Scientist: The target is a HicB family antitoxin of a type II toxin-antitoxin system, from Hyphomicrobiales: MIAMPHVYALVHEERGSFGISFPDFPGCISGGHTLDEAIRRGAKALNFHVAGMVEGGERLPTLRSLDELRADAEFVESLDGGDLALVKFGIPDRCRG

The starting antibody Fv, numbered sequentially along each chain, is: VH: QVQLVQSGAEVKKPGSSVKVSCKASGGTFSLRRVSWVRQAPGQGLEWMGWIRPQIGLTNYAQKFQGRVIITADESSNTAYMELNSLKSEDTAVYYCAKPWYDPSLPVPERNTGAFDIWGQGTMVTVSS VL: DIVLTQTPLSLPVSLGDQASISCRSSQSLLDGNTPLPLHWYLQKPGQSPKLLIYKTSNRYSGVPDRFSGSGSGTDFTLKISRVEAEDLGVYFCSQATRSMRTTFGAGTKLELK

Backbone model:
């Protein structure tokens, strides 16, 4: 069974493009030429990242609420000048043949 | 092109309050941070505080702490500054301004702290 | 709060002169090894301030190259290589802390002799 949770992402406009990152999944980044493309590619990057974590036996991080993120000074600083997005992603089951 | 358009001039009595609006227009730009700055006649510029509407966070200059309330309405892309217990020395032009975010800088450093767009100013006169 | 002291408060010039305006901060504008921003604005009579120089030495879009900024630590300078009539007005320096608390200098009025 695959769960489809949501997680907050930060989106910043670059000159001519958009970058997306995930505070609860450090190192998971992506981008695109449009806001929609950045979000879509971000979701794909996140799915790949999470699949790798599950395959490697890593526990997924706690997905913070906005109230919890507002209490994080690094998040508050990183959001400055950008936008929030709420991104849906999949958590695969660990299946073995 | 973004513009900040402020509400019109006001004449107030001592002890009353004023609420000045600042609406962002032009393009699809949303307010991410707005500062209020005032200037008494013939005087310099005085920062009053800022608001970050996305997270509901405000920061006020110590001089105005307890008298100023800065709010925002994201749906109308409008910020407000309310100053209470008005005195004659509060007679001034009140400006809203937004910081410039330099895209050539890394994300945590993009807010330059420089105000690139200012409203036209709102004259508030406090007299009996 | 950081106090910014501008000198001179009034600077009479002739058109074509070089002009120099000083801004001194009450504390070093460094956070560790990272400079805190120091900015310059021009306010012409009856107008809102206009950004000229941001982060000490960077000219904002559309600002002529006769304007230059320099400085570090506590001492900062705005120079105008050849004053033109459109440059007359009041110049303000400003700084913002890491939490974006802002202060301004008292202003320097650039005016004709």
């Amino acid at each position: 069974m695959i769960a489809m949770p949501h997680v907050y992402a930060l989106v910043h406009e670059e000159r001519g493009s958009f970058g997306i990152s995930f505070p609860d999944f450090p190192g998971c980044i992506s981008g695109g030429h449009t806001l929609d493309e950045a979000i879509r590619r971000g979701a794909k990057a996140l799915n790949f990242h999470v699949a790798g974590m599950v395959e490697g036996g890593e526990r997924l991080p706690t997905l913070r609420s906005l109230d919890e993120l507002r209490a994080d000074a690094e998040f508050v600083e990183s959001l400055d000048g950008g936008d929030l997005a709420l991104v849906k992603f999949g958590i695969p089951d660990r299946c073995r043949g | 092109q973004v513009q900040l358009v402020q509400s019109g001039a006001e004449v107030k009595k001592p002890g009353s309050s004023v609420k000045v609006s600042c609406k962002a227009s032009g393009g699809t730009f949303s307010l991410r941070r707005v500062s209020w700055v005032r200037q008494a006649p013939g005087q310099g510029l005085e920062w009053m505080g800022w608001i970050r509407p996305q997270i509901g966070l405000t920061n006020y200059a110590q001089k105005f702490q307890g008298r100023v309330i800065i709010t925002a309405d994201e749906s109308s892309n409008t910020a407000y500054m309310e100053l209470n217990s008005l005195k004659s020395e509060d007679t001034a032009v009140y400006y809203c301004a937004k910081p410039w975010y330099d895209p050539s800088l890394p994300v945590p450093e993009r807010n330059t702290g420089a105000f690139d767009i200012w409203g036209q100013g709102t004259m508030v006169t406090v007299s009996s | 709060d950081i106090v910014l002291t501008q000198t001179p408060l009034s600077l009479p010039v002739s058109l074509g002169d070089q002009a120099s305006i000083s801004c001194r901060s009450s504390q070093s504008l460094l956070d560790g090894n990272t400079p805190l921003p120091l900015h310059w604005y021009l306010q012409k009579p009856g107008q809102s301030p206009k950004l000229l120089i941001y982060k000490t030495s960077n000219r904002y879009s559309g600002v002529p190259d006769r304007f230059s900024g320099s400085g570090s630590g506590t001492d900062f300078t705005l120079k105008i290589s050849r004053v033109e009539a459109e440059d007359l007005g009041v110049y303000f320096c400003s700084q913002a802390t890491r939490s974006m608390r802002t202060t301004f200098g008292a202003g320097t009025k650039l005016e004709l002799k």

Everything said here about structures and binding comes from computational prediction, not measurement.

In the first trial, heavy Arg110→Tyr replaces a CDR-H3 arginine that forms a salt bridge with target Glu14 and a hydrogen bond to the backbone of Glu13. Does binding improve?

Colleague: No, predicted binding declines sharply, and the complex cannot be modelled with confidence. The long, positive side chain probably suits this acidic stretch in a way that a neutral ring cannot.

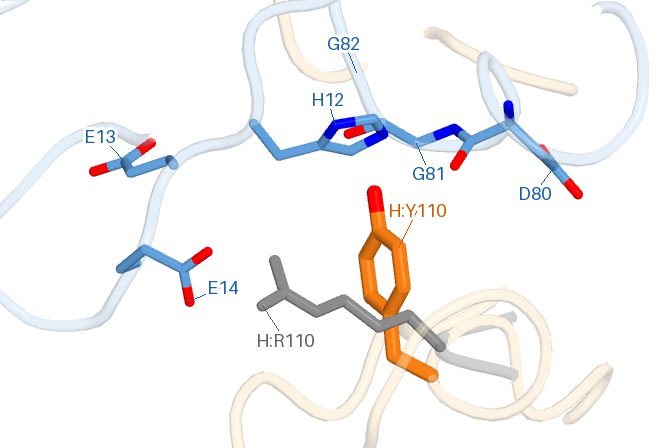
Heavy Arg110→Tyr overlaid on the earlier pose near target Glu13 and Glu14, with the old side chain gray, the new one orange and target residues blue. Only one of the repeated predictions is pictured each time, with dashes for its possible hydrogen bonds; the text counts only contacts that most of the models share.

Scientist: Heavy Tyr101, also in CDR-H3, hydrogen-bonds to target Asp80 and rests against Asp80 and Gly81. Does Tyr101→Arg improve affinity?

Colleague: No, predicted affinity drops steeply, with no reliable pose to inspect. Arginine complements aspartate in charge, but this spot may need tyrosine's flat ring and precisely placed hydroxyl.

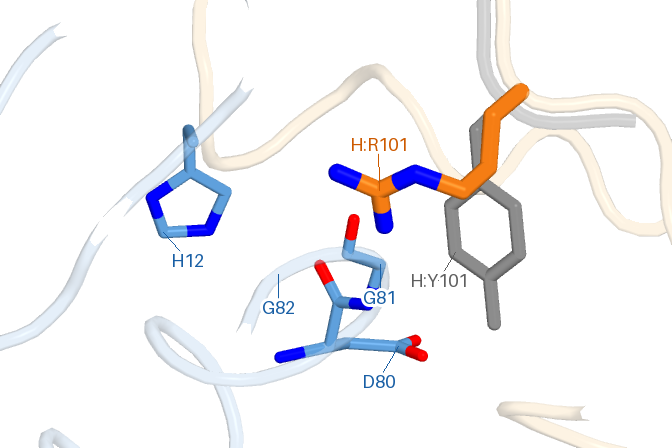
Heavy Tyr101→Arg overlaid on the earlier pose near target Asp80 and Gly81.

Scientist: Heavy Asn111, in the same loop, also touches and hydrogen-bonds to target Asp80. Does Asn111→His make a stronger partner?

Colleague: No, a much weaker one is predicted, and its placement is uncertain. Histidine can donate a hydrogen bond too, but its ring may not fit where the small amide does. The starting design remains the template.

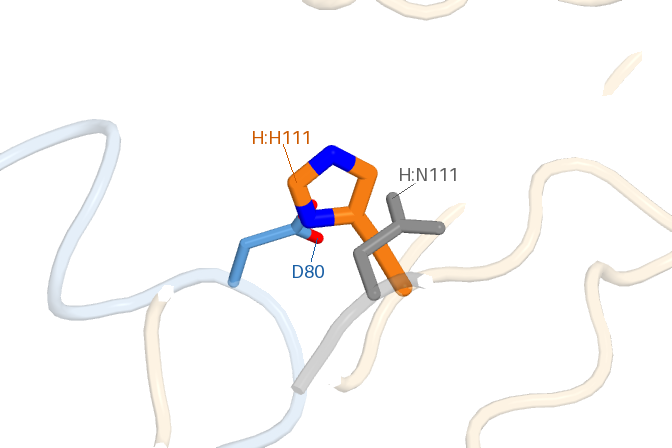
Heavy Asn111→His beside target Asp80.

Scientist: Heavy Pro103 in CDR-H3 has no consistent contact with the target. How does Pro103→Asn change binding?

Colleague: It boosts predicted binding, and the variant becomes the template. Asn103 hydrogen-bonds to target Glu13, although heavy Asn111 loses its packing against Asp80. The likely benefit is a donor beside an acidic residue, where proline offers none.

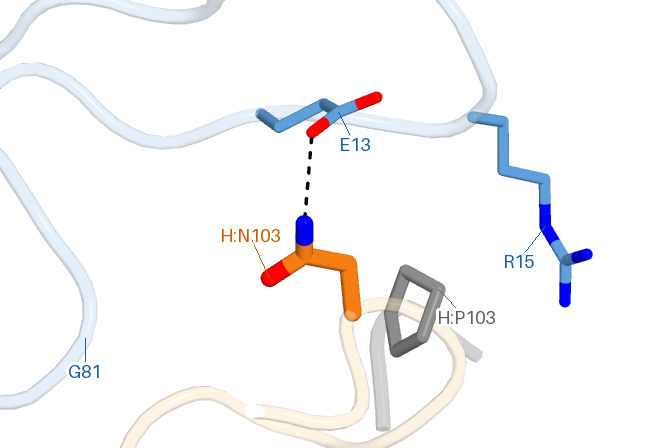
Heavy Pro103→Asn near target Glu13, Arg15 and Gly81.

Scientist: In CDR-H2, heavy Gln54 hydrogen-bonds to the backbone of target Gly82. Does Gln54→Asn leave binding unchanged?

Colleague: No, computed binding goes down. Asn54 only grazes target Leu66, Leu79, Gly82 and Leu84, and heavy Pro108 loses contact with Glu77. One carbon shorter, the side chain apparently cannot deliver its amide to the backbone.

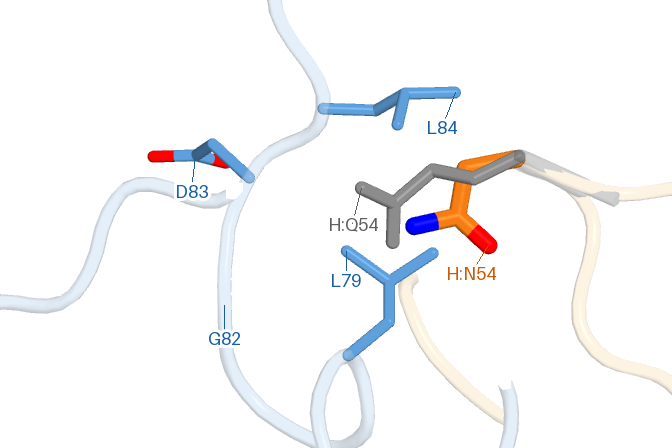
Heavy Gln54→Asn near target Leu79, Gly82 and Leu84.

Scientist: Heavy Arg32 in CDR-H1 lies against target Gly81 and Gly82, hydrogen-bonds to the Gly82 backbone and pairs with Asp83. Does Arg32→Lys give better affinity than the template has?

Colleague: Yes, better predicted affinity, so this edit is carried forward. Lys32 keeps the salt bridge and glycine contacts but loses the hydrogen bond, while heavy Asn111 packs against Asp80 again. The slimmer tip may fit more easily, though the contacts do not clearly explain the gain.

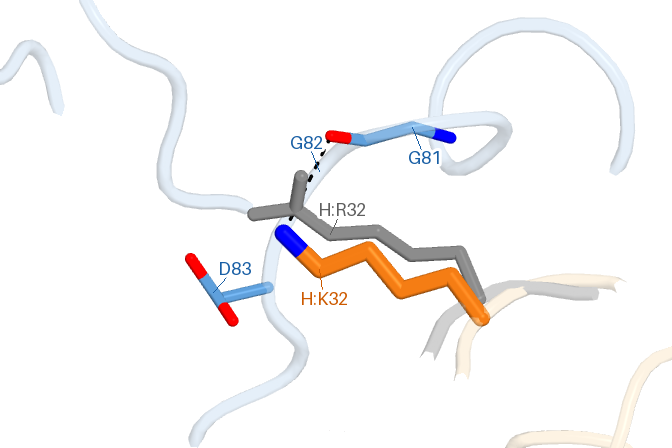
Heavy Arg32→Lys beside target Gly81, Gly82 and Asp83.

Scientist: In this template, heavy Gln54 touches target Leu79 as well as bonding to the Gly82 backbone. Does Gln54→Met improve binding?

Colleague: No, modelled binding declines. Met54 lies against target Leu79, Asp83 and Leu84 but makes no hydrogen bond. Similar length and added packing seem not to compensate for the missing amide.

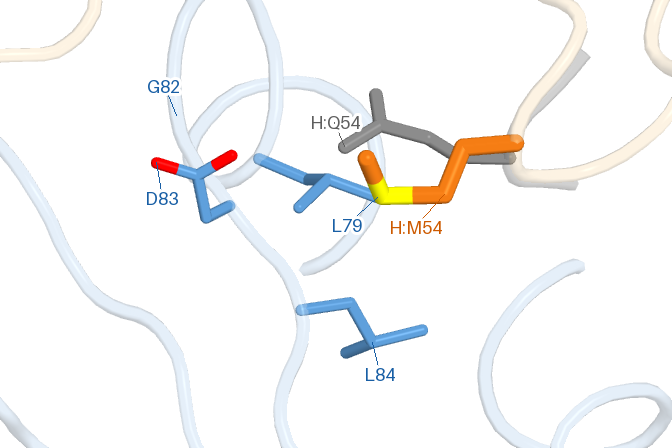
Heavy Gln54→Met near target Leu79, Asp83 and Leu84.

Scientist: Heavy Val107 in CDR-H3 sits against target His12 and Ser78. Does Val107→Ser raise affinity?

Colleague: No, predicted affinity is about steady, and the template stays. Ser107 hydrogen-bonds to the backbone of target Glu77, and heavy Asn103 gains packing against Glu13. Heavy Arg110 gives up its bonds to Glu13 and Glu14 for one to the Asp80 backbone. The gains and losses seem to cancel, which suggests that this loop has more than one workable arrangement.

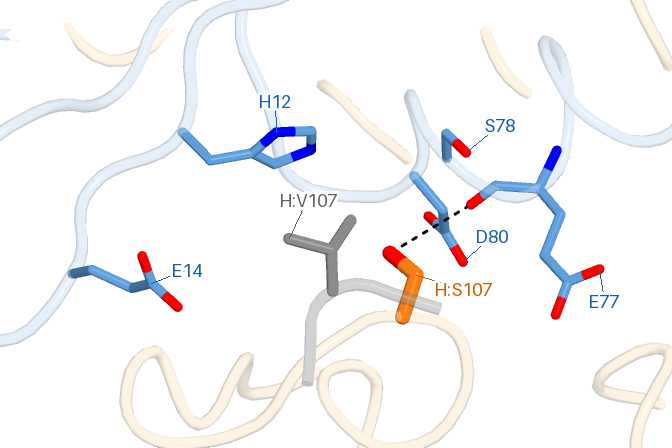
Heavy Val107→Ser near target His12, Glu77 and Ser78.

Scientist: Does heavy Val107→Arg, replacing that same valine against His12 and Ser78, make a stronger partner?

Colleague: No, a roughly equivalent one is predicted, so valine stays. Arg107 touches and hydrogen-bonds to target His12 and forms a salt bridge with Glu14, but loses Ser78. The new polar bonds may only repay the cost of shedding water and holding a flexible side chain still.

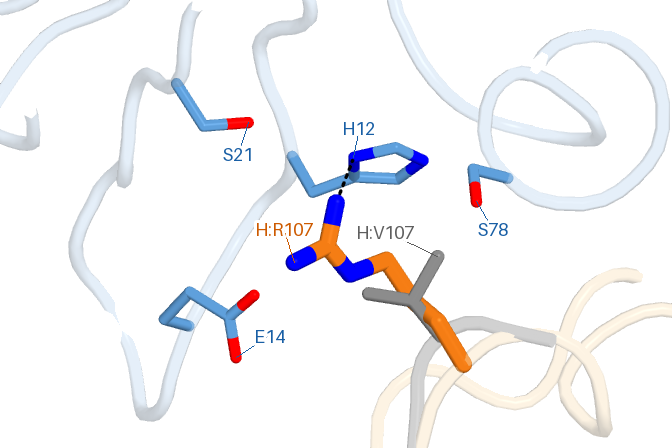
Heavy Val107→Arg near target His12, Glu14 and Ser78.

Scientist: What does heavy Gln54→Glu do to binding, given the glutamine's contacts with target Leu79 and the Gly82 backbone?

Colleague: It badly erodes predicted binding. Glu54 hydrogen-bonds to the backbone of target Leu84, but puts a negative charge close to Asp83. The shape barely changes, so repulsion and the loss of the amide donor are the likely causes.

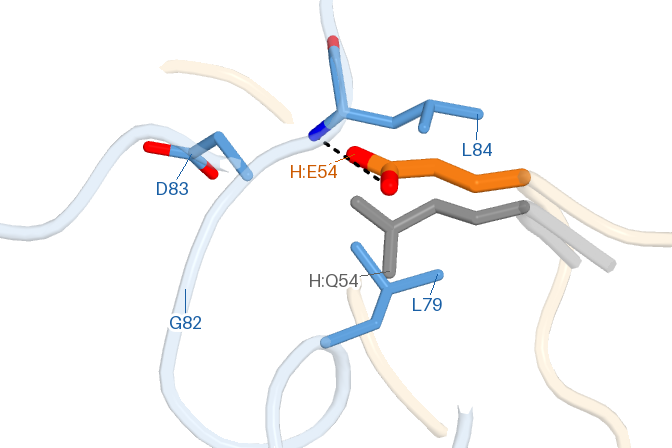
Heavy Gln54→Glu near target Gly82, Asp83 and Leu84.

Scientist: Heavy Tyr101→His puts a different ring in place of the tyrosine that bonds to target Asp80 and covers Gly81. Is binding unchanged?

Colleague: No, computed binding goes far down, and no dependable pose emerges. Histidine is aromatic and can donate a hydrogen bond, but is shorter. Together with the arginine result, this suggests that tyrosine's particular reach and shape matter.

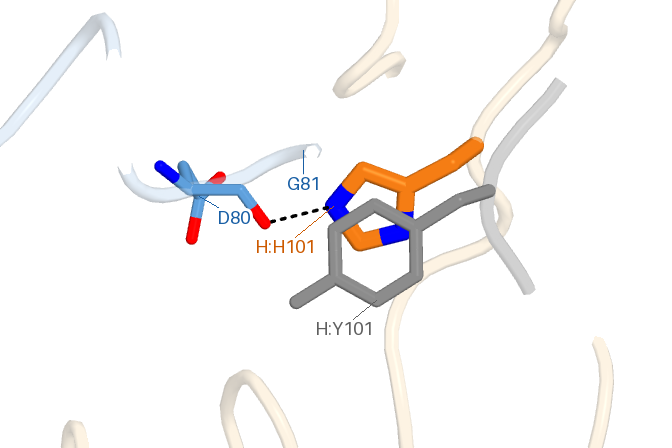
Heavy Tyr101→His beside target Asp80 and Gly81.

Scientist: Heavy Gln54→Arg brings a positive charge to the position that meets target Leu79 and Gly82. Is affinity better?

Colleague: No, predicted affinity is poorer. Arg54 leans on target Leu84 and bonds to its backbone, but drops both original contacts and forms no salt bridge with Asp83. The site appears to want a neutral amide at glutamine's length.

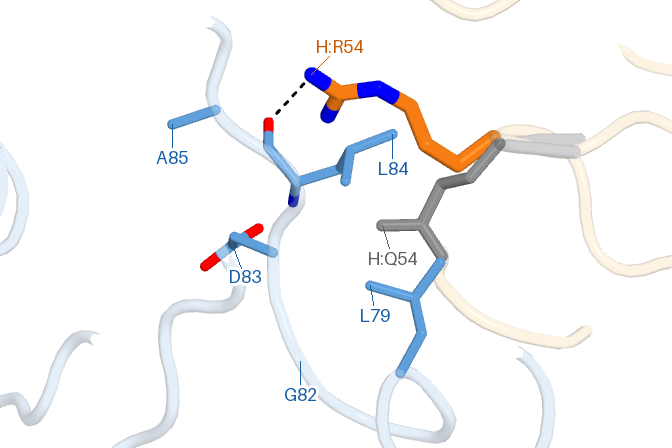
Heavy Gln54→Arg near target Gly82, Asp83 and Leu84.

Scientist: Heavy Ser30 in CDR-H1 just brushes target Asp83. Does Ser30→Gly improve binding over the template?

Colleague: No, modelled binding is on a par, and serine is kept. Gly30 makes no lasting contact with the target, so the serine's light touch probably contributes little.

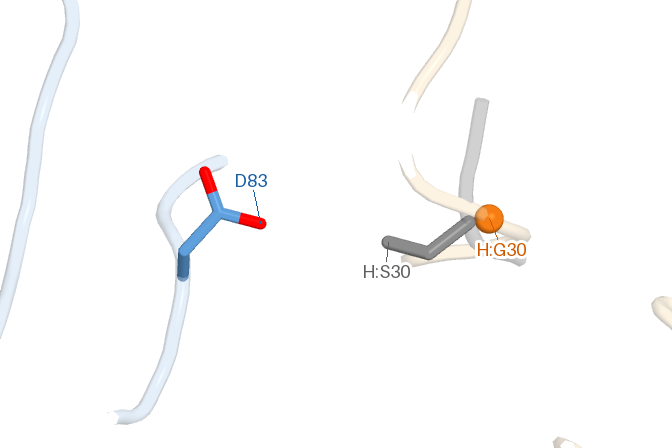
Heavy Ser30→Gly near target Asp83.

Scientist: Heavy Lys32 pairs with target Asp83 and rests on Gly81 and Gly82. Does Lys32→Phe improve affinity?

Colleague: No, predicted affinity holds roughly steady, and lysine stays. Phe32 has no regular contact with the target, but heavy Leu31 now meets Asp83. Heavy Arg52 also shifts from Val76 and Asp80 to Leu79, touching it and bonding to its backbone. These adjustments may offset the loss, so the salt bridge looks dispensable.

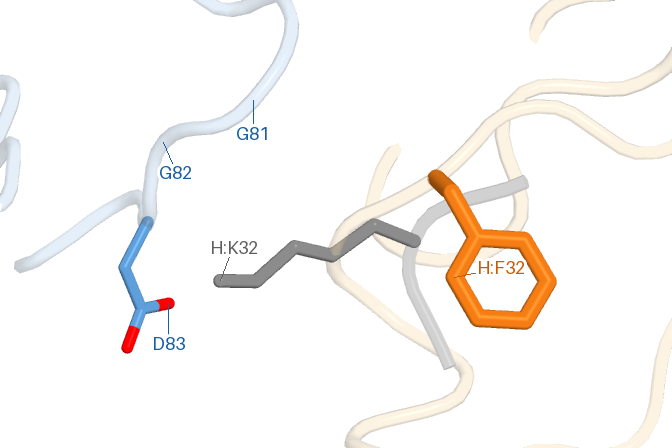
Heavy Lys32→Phe near target Gly81, Gly82 and Asp83.

Scientist: In the template, heavy Arg52 in CDR-H2 lies against target Val76 and Asp80 and hydrogen-bonds to the Val76 backbone. Does Arg52→Met make a stronger partner?

Colleague: Yes, a far stronger one is predicted, and it becomes the template. Met52 nestles against target Val76, Leu79 and Asp80. Heavy Lys32 and Gln54 gain hydrogen bonds to the backbones of Gly82 and Leu84, respectively, and heavy Ile55 trades Val76 for Leu66. Arginine has no salt bridge here despite the nearby Asp80, so a flexible nonpolar side chain probably suits this hydrophobic patch better and lets its neighbors settle.

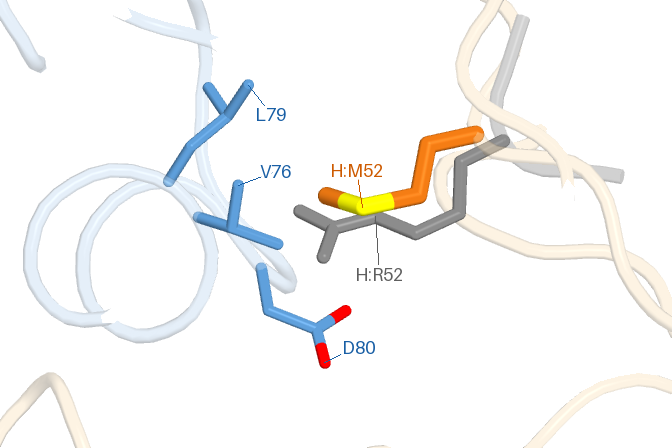
Heavy Arg52→Met beside target Val76, Leu79 and Asp80.

Scientist: Heavy Arg110 pairs with target Glu14 and bonds to the Glu13 backbone in this template. How does Arg110→Ser change binding?

Colleague: It erodes predicted binding. Ser110 makes neither bond and only skims target Asp80. Like tyrosine, it lacks the charge and flexible reach that probably suit this acidic surface.

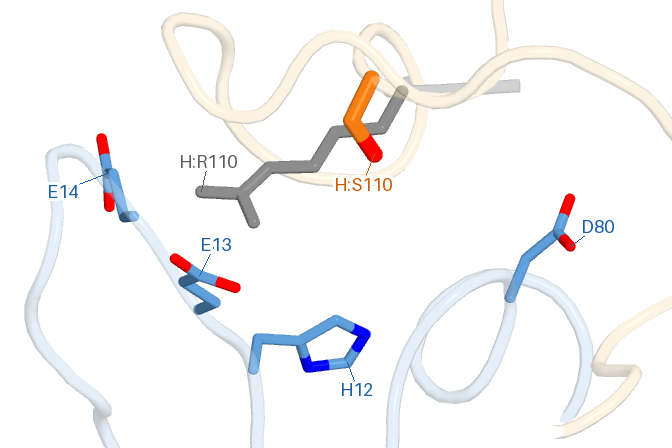
Heavy Arg110→Ser near target Glu13, Glu14 and Asp80.

Scientist: Which design is best overall?

Colleague: The one carrying heavy Arg32→Lys/Arg52→Met/Pro103→Asn, which is predicted to bind far better than the start and has a confidently modelled interface.

Its sequence is: VH: QVQLVQSGAEVKKPGSSVKVSCKASGGTFSLKRVSWVRQAPGQGLEWMGWIMPQIGLTNYAQKFQGRVIITADESSNTAYMELNSLKSEDTAVYYCAKPWYDNSLPVPERNTGAFDIWGQGTMVTVSS VL: DIVLTQTPLSLPVSLGDQASISCRSSQSLLDGNTPLPLHWYLQKPGQSPKLLIYKTSNRYSGVPDRFSGSGSGTDFTLKISRVEAEDLGVYFCSQATRSMRTTFGAGTKLELK

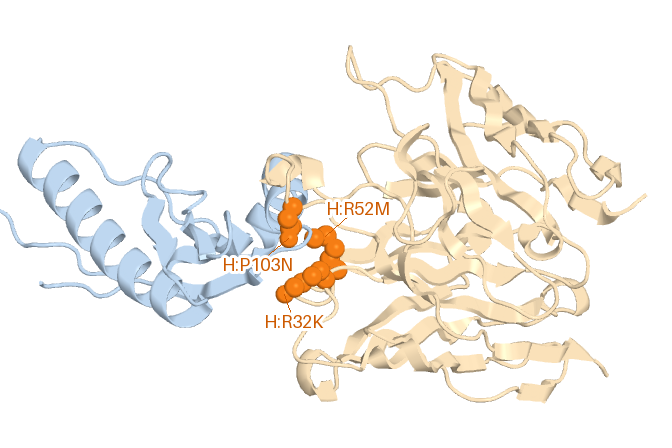
The whole final complex, with the target pale blue, the binder pale orange and the side chains that differ from the start as orange spheres.

Scientist: What does this target want from a binder?

Colleague: The predictions favor precise hydrogen bonding around the target's Asp80 to Gly82 loop. That means tyrosine at heavy 101 and asparagine at heavy 111 for Asp80, and glutamine at heavy 54 for the Gly82 and Leu84 backbones. Target Glu13 and Glu14 are best served by asparagine at heavy 103 and arginine at heavy 110.

Against target Val76 and Leu79, the predictions favor nonpolar methionine at heavy 52. Heavy Ile55 and Leu57 extend the packing along the target's helices, while heavy Arg33 pairs with Asp80 and light Arg98 with Glu77, though no trial varies these four. Lysine is preferred to arginine at heavy 32, where phenylalanine does about as well as lysine, and heavy 30 and 107 tolerate the edits tried.

The things to avoid are a negative charge beside target Asp83, an unpaired charge against the hydrophobic patch, and even similar-looking replacements at heavy 54, 101 and 111. Although the site is acidic, adding arginine brings no predicted gain at heavy 54, 101 or 107, so fit appears to count for more than extra positive charge.